Side-chain substitutions in a minibinder against the ADP-ribose pyrophosphatase YjhB

Target, the NUDIX-family enzyme YjhB from Actinomycetes (possibly one domain of it): MPKELLPPEQFYASLATNYTSGLGFITNPTGDILLVKPNYRDGWDIPGGLLDDGESPHEACSREISEELGLNLAVGDLLVVDWAMPEGDRPRPVACYLFDCGTVPADVEIRLQAEELDDYRFCSPDSAIDLVPPMTADRLSAAVTARAQRRTVYLPTA

Starting binder, a helical protein of 65 residues: SAEILEEMINALLAVFYKGNRKNRKILRKQKRKLRSGESLTEDELEELFSMMEYYAPEAFAEIMS

A model of the two together, with the target as the first chain:
Amino acid sequence: MPKELLPPEQFYASLATNYTSGLGFITNPTGDILLVKPNYRDGWDIPGGLLDDGESPHEACSREISEELGLNLAVGDLLVVDWAMPEGDRPRPVACYLFDCGTVPADVEIRLQAEELDDYRFCSPDSAIDLVPPMTADRLSAAVTARAQRRTVYLPTA
Amino acid sequence: SAEILEEMINALLAVFYKGNRKNRKILRKQKRKLRSGESLTEDELEELFSMMEYYAPEAFAEIMS
Repeated sequence: MPKELLPPEQFYASLATNYTSGLGFITNPTGDILLVKPNYRDGWDIPGGLLDDGESPHEACSREISEELGLNLAVGDLLVVDWAMPEGDRPRPVACYLFDCGTVPADVEIRLQAEELDDYRFCSPDSAIDLVPPMTADRLSAAVTARAQRRTVYLPTA
Repeated sequence: SAEILEEMINALLAVFYKGNRKNRKILRKQKRKLRSGESLTEDELEELFSMMEYYAPEAFAEIMS
């Protein structure tokens, strides 16, 4: 006999869940990567954030880029999915989706969300790795490879 | 002072890192207000202190010490 069936609401409440983020990989014409500097914590970060209810990762990525940078960019191919296991006070994994948001002009106008961000910087891939936490550095390295090879990279690697 | 209040706001933004958009929207408005030289209203202060006590009680105690 199969297990006793749960009502639909109880069944779905019983399933494993994760948080999800939508992040944007944005470069300039020389291939430098756009990073942002939050004013409330150390270190540089990739533009983006967690989903609001009812959003897809593409929609969250687009919304965050507009809010953080004042840019309206097309959200393109998925470059990286990073499955980040629970850590610290966060009780569930995060599925981090990093999308190709293309190349912006060298003279692009950035309107920073000044309440949360102190700065932005276009960094060479090598420089960017030194500015961000190791997990973020892995995402950026994977994104460079993914764009060049036109293949999505899943992290962590086996 | 405005500096102490901004420190509280930044502690909460770190707690809500990349999430909880409704609370972060409130905090951004208060920070914008402080940076313009305005004082927070009594209701705004109460809201900030309530968030600190609930979400960041250790940081709240440390800042107020």

The site was rich in acidic residues. On the target it comprised loops bearing Asn39 to Arg41, Asp45, Asp52 and Gln113 to Glu116, a short strand at Gly48 to Leu50, and a helix bearing Arg63, Glu64, Glu67 and Glu68. The binder met it with its first two helices and their connecting loop.

All structures and effects on binding here are computed estimates, presumably reasonable but never measured. Each step altered the incumbent, the best binder up to that point.

Step 1. L13A+K18R+R28E changed both interface helices and the loop. Leu13 had rested against target Tyr40 and Glu116, Lys18 had paired with target Asp45 and hydrogen-bonded to nearby backbone, and Arg28 had paired with target Glu116. With these substitutions, the binder was expected to bind far less tightly. No reliable pose emerged. Placing Glu28 among target glutamates was a plausible cause, though it was not tested alone.

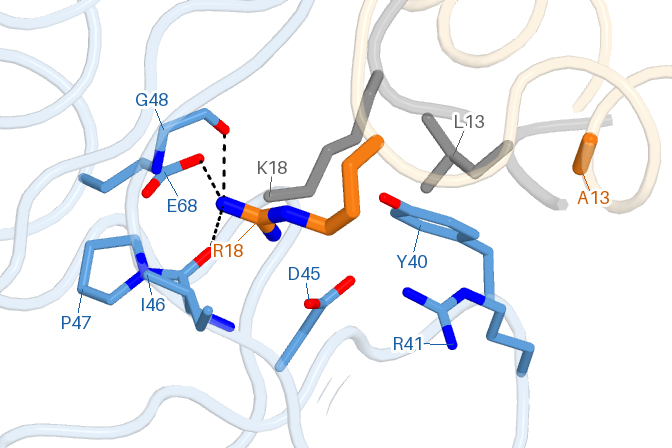
K18R and L13A near target Tyr40, Asp45 and Gly48, with old side chains gray, new ones orange and target residues blue. Dashes in these pictures mark polar contacts in a single prediction; only those that persist from model to model count as bonds in the text.

Step 2. A14D replaced a first-helix alanine that only grazed target Tyr40. The substitution improved predicted binding and was carried forward. Asp14 lay against target Arg41 and formed a salt bridge with it, while binder Tyr17 lost its hydrogen bond to that arginine. The new charge pair apparently outweighed the loss.

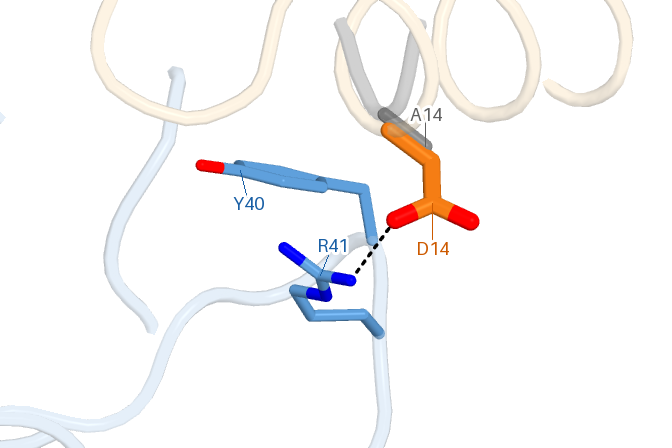
A14D beside target Tyr40 and Arg41.

Step 3. In N10R+R21I+R28Y, Asn10 had touched target Tyr40, while the second helix's Arg21 had paired with target Asp52 and Glu67, and its Arg28 with Glu116. Relative to the incumbent, predicted affinity was greatly lowered. The variant could not be placed with confidence, perhaps because it surrendered two cations facing acidic surface.

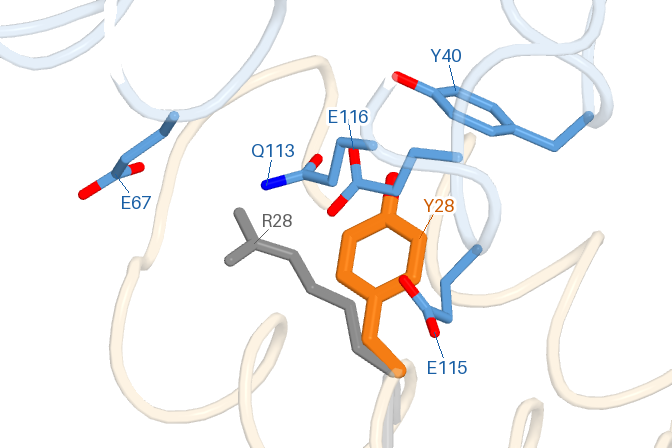
R28Y overlaid on the incumbent's pose, near target Glu67, Gln113, Glu115 and Glu116.

Step 4. R35V removed a second-helix arginine that hydrogen-bonded to the backbone of target Ala114. With valine there, the binder was expected to bind less tightly, and its pose became uncertain. Valine is short and has no side-chain donor, so it presumably could not keep this peripheral anchor.

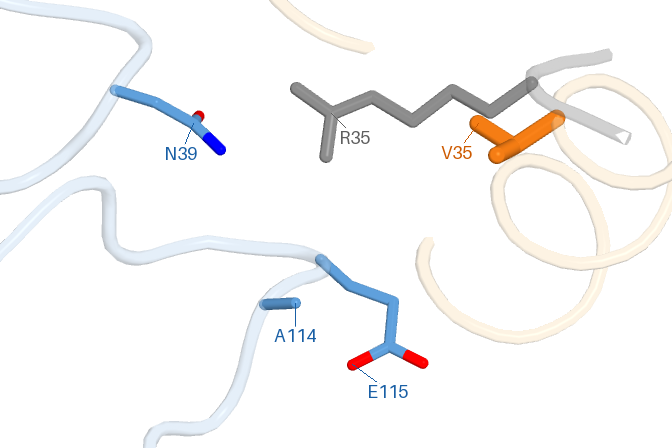
R35V near target Asn39, Ala114 and Glu115.

Step 5. D14Y+K31V+R35E altered Asp14, the partner of target Arg41; Lys31, which hydrogen-bonded to target Asn39 and the Glu115 backbone; and Arg35, which reached the target's Ala114 backbone. Together they severely impaired predicted binding. No dependable complex was obtained. Each replacement was poorly suited to the original polar interaction, so all may have contributed.

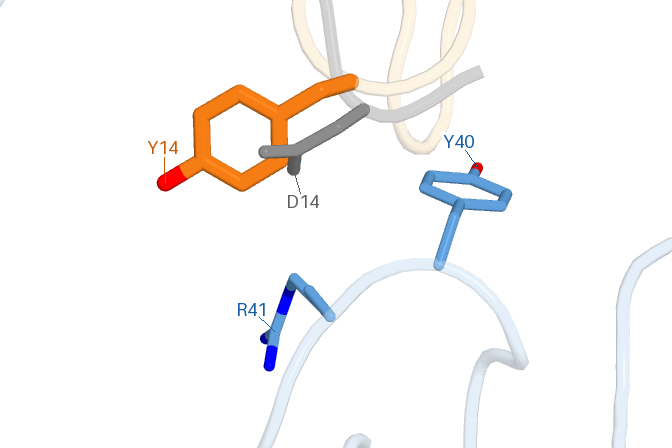
D14Y beside target Tyr40 and Arg41.

Step 6. In I4T+L13F+K18R, Ile4 had made no lasting target contact, Leu13 had leaned on target Tyr40 and Glu116, and Lys18 had engaged target Asp45 and the backbone of Ile46, Gly48 and Leu50. Computed affinity was raised, and this variant became the incumbent. Phe13 kept leucine's partners, Arg18 kept the backbone hydrogen bonds but not the Asp45 salt bridge, and Asp14 now rested on target Tyr40. Fuller packing around that tyrosine may have helped, but no substitution could be credited individually. Evidently K18R, also present in step 1, could be accommodated.

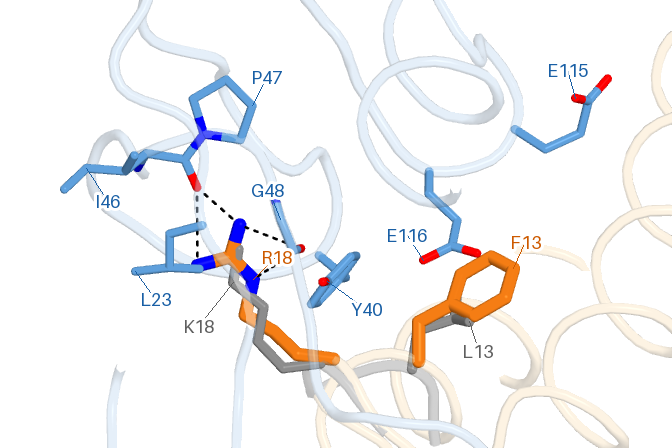
K18R and L13F near target Tyr40, Ile46, Gly48 and Glu116.

Step 7. F13Y added a hydroxyl to the ring lying against target Tyr40 and Glu116. With it, the binder was expected to bind much less tightly. Tyr13 touched the same residues, Arg18 gained a salt bridge to target Asp45, and Asp14 lost contact with target Tyr40. These shifts did not explain so large a loss, though a poorly solvated hydroxyl was one possibility.

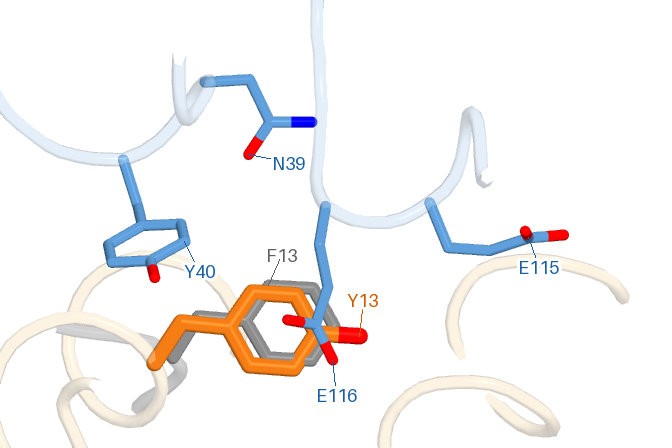
F13Y among target Asn39, Tyr40, Glu115 and Glu116.

Step 8. N10I+Y17W+K31H changed Asn10, which merely brushed target Asn39 and Tyr40; the loop's Tyr17, which lay on target Tyr40 and Arg41 and hydrogen-bonded to Asp45; and Lys31, the donor to target Asn39 and Glu115. The combination sharply impaired predicted binding and left the pose unresolved. Tryptophan lacks tyrosine's hydroxyl and histidine lacks lysine's reach, either of which could have mattered.

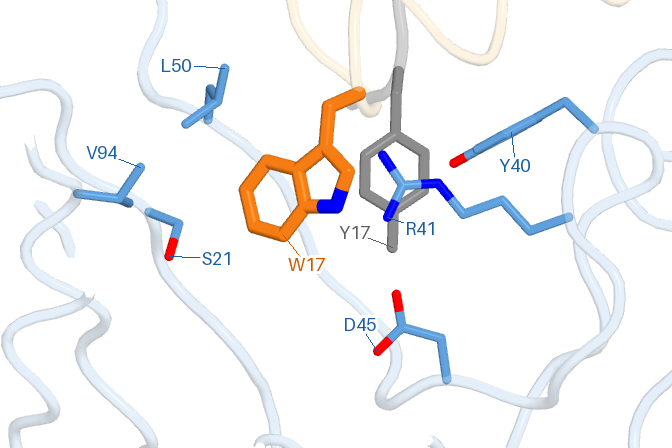
Y17W near target Tyr40, Arg41, Asp45 and Leu50.

Step 9. R24Y+K31N+R32F lay wholly in the second helix, where Arg24 had paired with target Glu116, Lys31 had bonded to Asn39 and Glu115, and Arg32 had paired with Glu115. Predicted affinity fell far below the incumbent's. No convincing pose remained, probably because neutral residues could not complement this acidic loop.

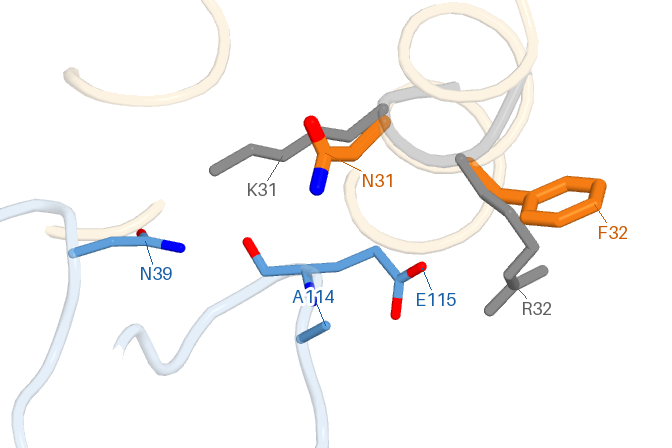
R32F and K31N overlaid on the incumbent's pose, near target Asn39, Ala114 and Glu115.

Step 10. R28Y alone replaced an arginine that now bridged target Glu67 and Glu116 while lying along Gln113 and Glu115. The binder was expected to bind far less tightly, and no trustworthy placement was found. Tyrosine offers bulk but no charge, suggesting that this position needed a cation between the carboxylates. This substitution might have sufficed to cause the loss in step 3.

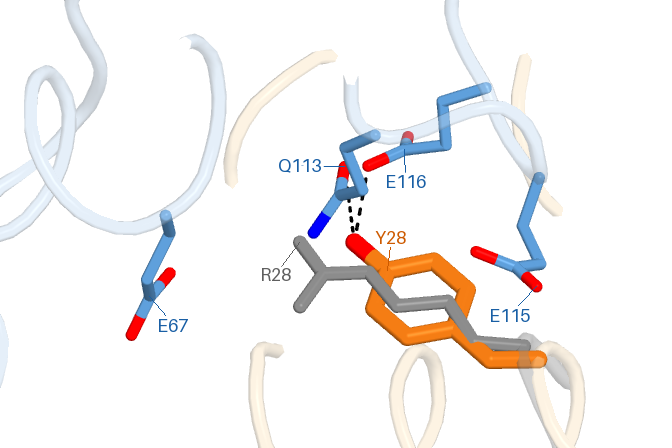
R28Y among target Glu67, Gln113, Glu115 and Glu116.

Step 11. Y17V+R18K+K31R changed Tyr17, which lay against target Tyr40, Arg41 and Asp45; Arg18, which held the target backbone around Gly48; and Lys31, beside target Asn39 and Glu115. The set greatly impaired predicted binding and gave no secure pose. Since the basic residues kept their charge and Lys18 had served in the starting binder, losing Tyr17's ring and hydroxyl was the leading suspect, though an unproven one.

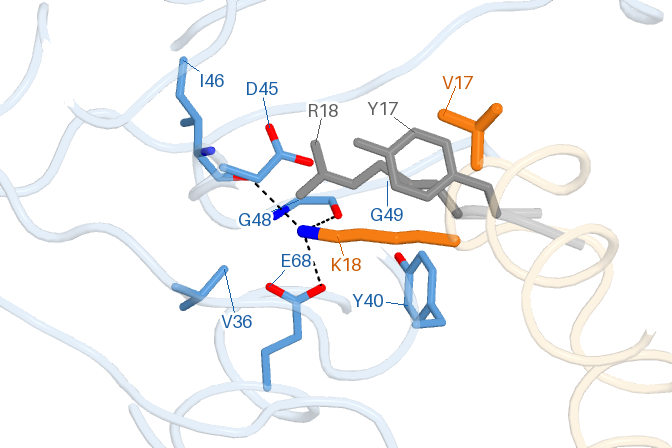
R18K and Y17V near target Tyr40, Asp45, Gly48 and Glu68.

Step 12. In D14T+R18Y+K31E, Asp14 had paired with target Arg41, Arg18 had bonded to the target's Ile46 and Gly48 backbone, and Lys31 had bonded to target Asn39 and Glu115. Computed affinity was markedly lowered, with no well-defined complex. Neutralizing two charges and reversing another beside Glu115 probably spoiled the electrostatic match.

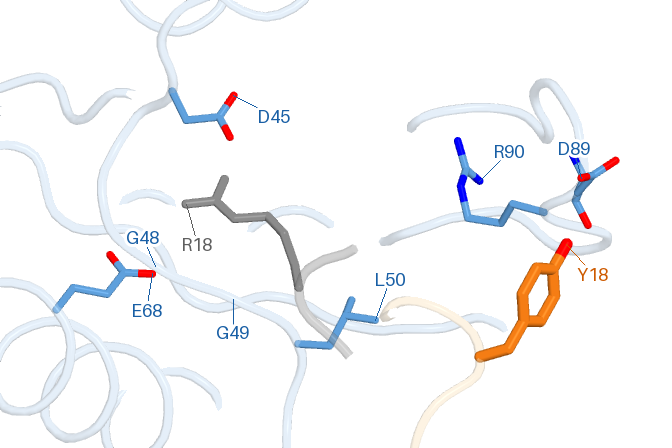
R18Y overlaid on the incumbent's pose, near target Asp45, Gly48, Leu50 and Glu68.

Step 13. R18E reversed the charge of the loop residue that lay on target Asp45 and hydrogen-bonded to the Ile46 and Gly48 backbone. With glutamate, the binder was expected to bind much less tightly, and its position was undetermined. A carboxylate cannot donate hydrogen bonds to backbone carbonyls and would probably be repelled by Asp45.

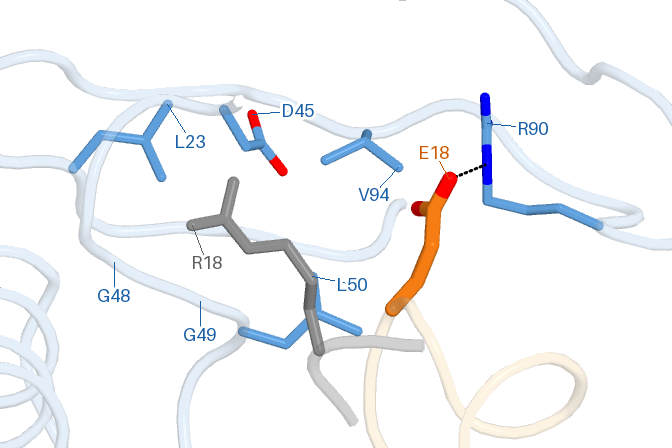
R18E near target Asp45, Gly48, Gly49 and Leu50.

Step 14. K25L+S36N+Y54I changed Lys25 and Ser36 in the second helix and Tyr54 in the third, none in sustained contact with the target. The combination improved predicted binding and was carried forward. The new residues also stayed off the interface, yet Arg18 gained salt bridges to target Asp45 and Glu68. A subtle adjustment of the binder's fold may have seated the loop better, but the contacts did not show how, or through which substitution.

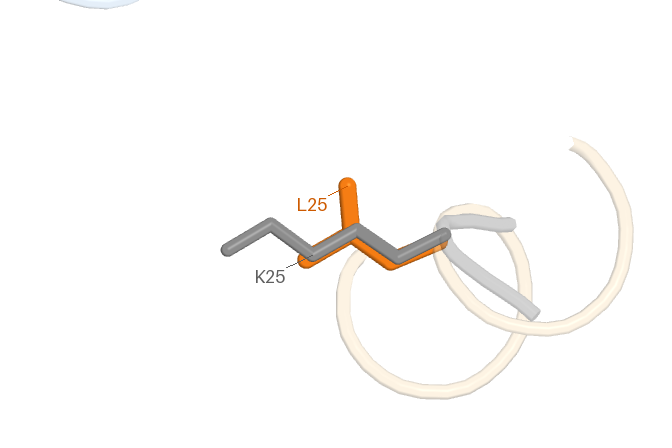
K25L, with no target residue close enough to be drawn.

Step 15. In F13P+R18F+R32A, Phe13 had rested on target Tyr40 and Glu116, Arg18 had paired with target Asp45 and Glu68, and Arg32 with target Glu115. Relative to the incumbent, predicted affinity dropped steeply, and no credible pose was found. Proline may have distorted the first helix, while neither phenylalanine nor alanine could form the lost salt bridges.

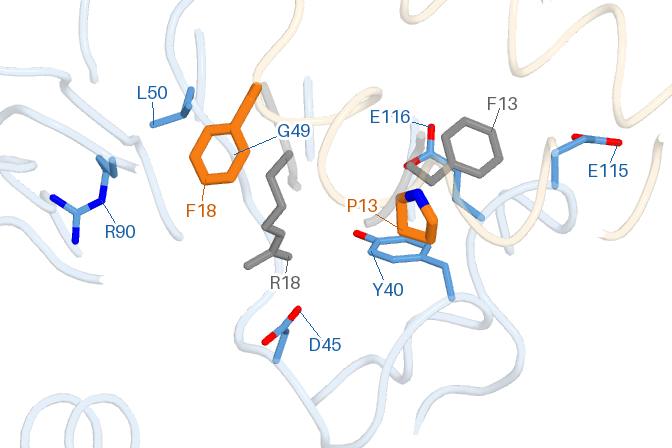
R18F and F13P overlaid on the incumbent's pose, near target Tyr40, Asp45, Leu50 and Glu116.

Step 16. R32E replaced the second-helix arginine that lay against target Glu115 and paired with it. The binder was expected to bind far less tightly and could not be reliably positioned. The likely reason was that an attractive charge pair became a repulsive one.

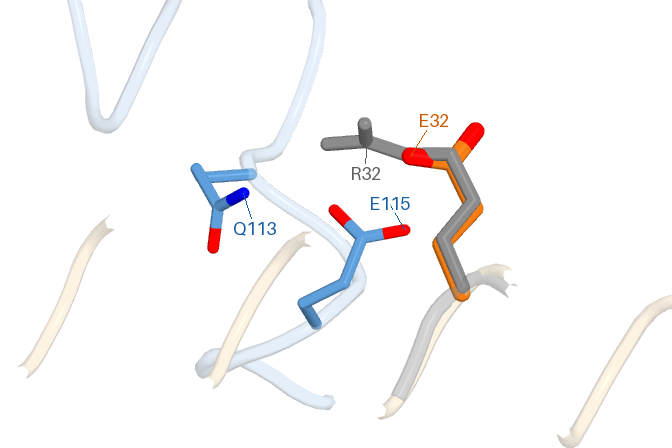
R32E beside target Gln113 and Glu115.

Step 17. F13Y+Y17W+R28G changed the two aromatic residues lying on target Tyr40 and the arginine bridging target Glu67 and Glu116. These substitutions strongly impaired predicted binding, leaving the pose in doubt. F13Y had been costly alone, and glycine both removed a cation and probably weakened the helix, so little could be concluded about Trp17.

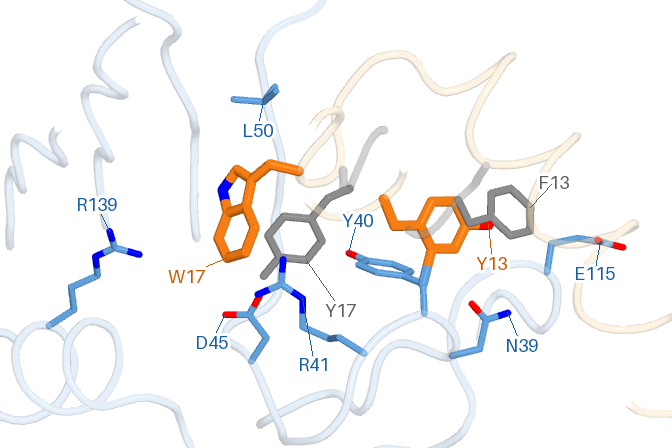
Y17W and F13Y near target Tyr40, Arg41, Asp45 and Glu115.

Step 18. In F13Y+R28N+R32K, Phe13 had touched target Tyr40 and Glu116, Arg28 had paired with target Glu67 and Glu116, and Arg32 with target Glu115. Computed affinity was greatly lowered, and no settled pose resulted. Tyr13 and the short, neutral Asn28 could have accounted for this, leaving open whether lysine would serve at position 32.

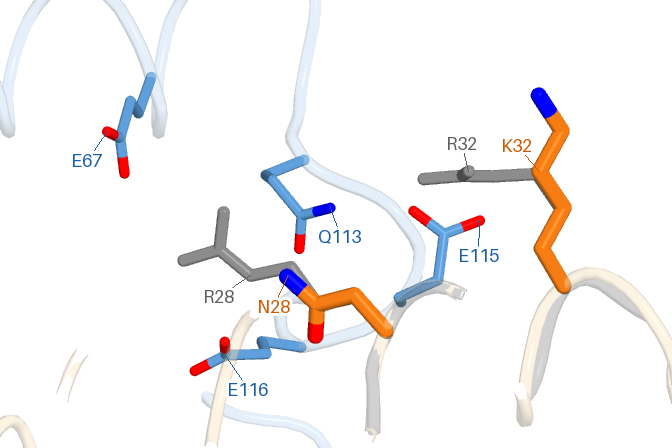
R28N and R32K overlaid on the incumbent's pose, near target Glu67, Glu115 and Glu116.

Step 19. N10K+R24L+R32V changed Asn10, which only skimmed target Asn39 and Tyr40; Arg24, now paired with target Glu64 and Glu116; and Arg32, paired with target Glu115. The binder was expected to bind much less tightly, without a dependable pose. A cation added at the margin apparently could not make up for those removed opposite glutamates.

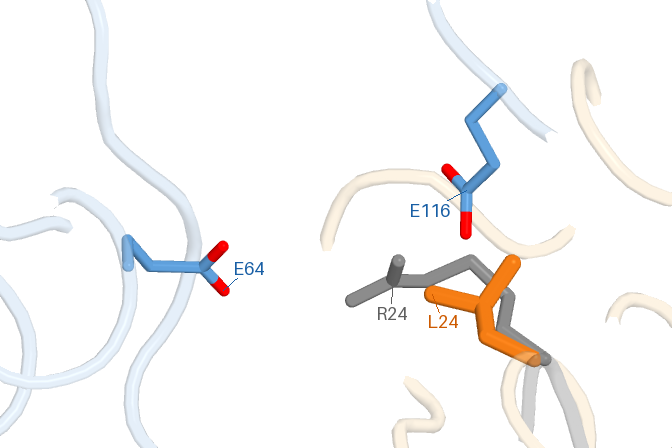
R24L overlaid on the incumbent's pose, near target Glu64 and Glu116.

The best design overall came from step 14 and carried I4T+L13F+A14D+K18R+K25L+S36N+Y54I. It had a confidently modelled interface and was predicted to bind far better than the starting binder.

Final binder: SAETLEEMINALFDVFYRGNRKNRLILRKQKRKLRNGESLTEDELEELFSMMEIYAPEAFAEIMS

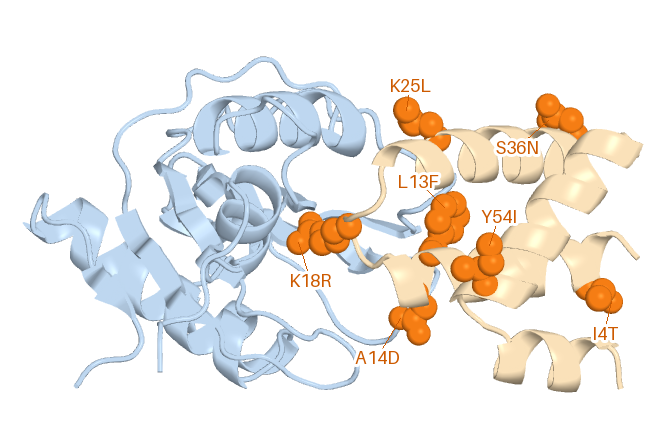
The final complex, with the target pale blue, the binder pale orange and side chains differing from the start as orange spheres.

Against this target, the predictions favored long, basic side chains along the binder's second helix: Arg21 facing target Asp52 and Glu67, Arg24 facing Glu64 and Glu116, Arg28 between Glu67 and Glu116, Lys31 at Asn39 and Glu115, Arg32 at Glu115, and Arg35 at the Ala114 backbone. In the binder's loop, position 18 called for a cationic hydrogen-bond donor, arginine in the best design, to engage target Asp45, Glu68 and the backbone around Gly48. Single substitutions supported positions 18, 28, 32 and 35, whereas the evidence for 21, 24 and 31 came only from contacts and combinations.

The target's Tyr40 and Arg41 patch favored different chemistry: a nonpolar residue such as phenylalanine at binder position 13, aspartate at 14 to pair with Arg41, and probably tyrosine at 17 to pack there while bonding to Asp45. The predictions argued against tyrosine at 13 or 28, acids at 18 or 32, and valine at 35. Residues away from the interface could also be worth varying, provided the charged contacts were preserved.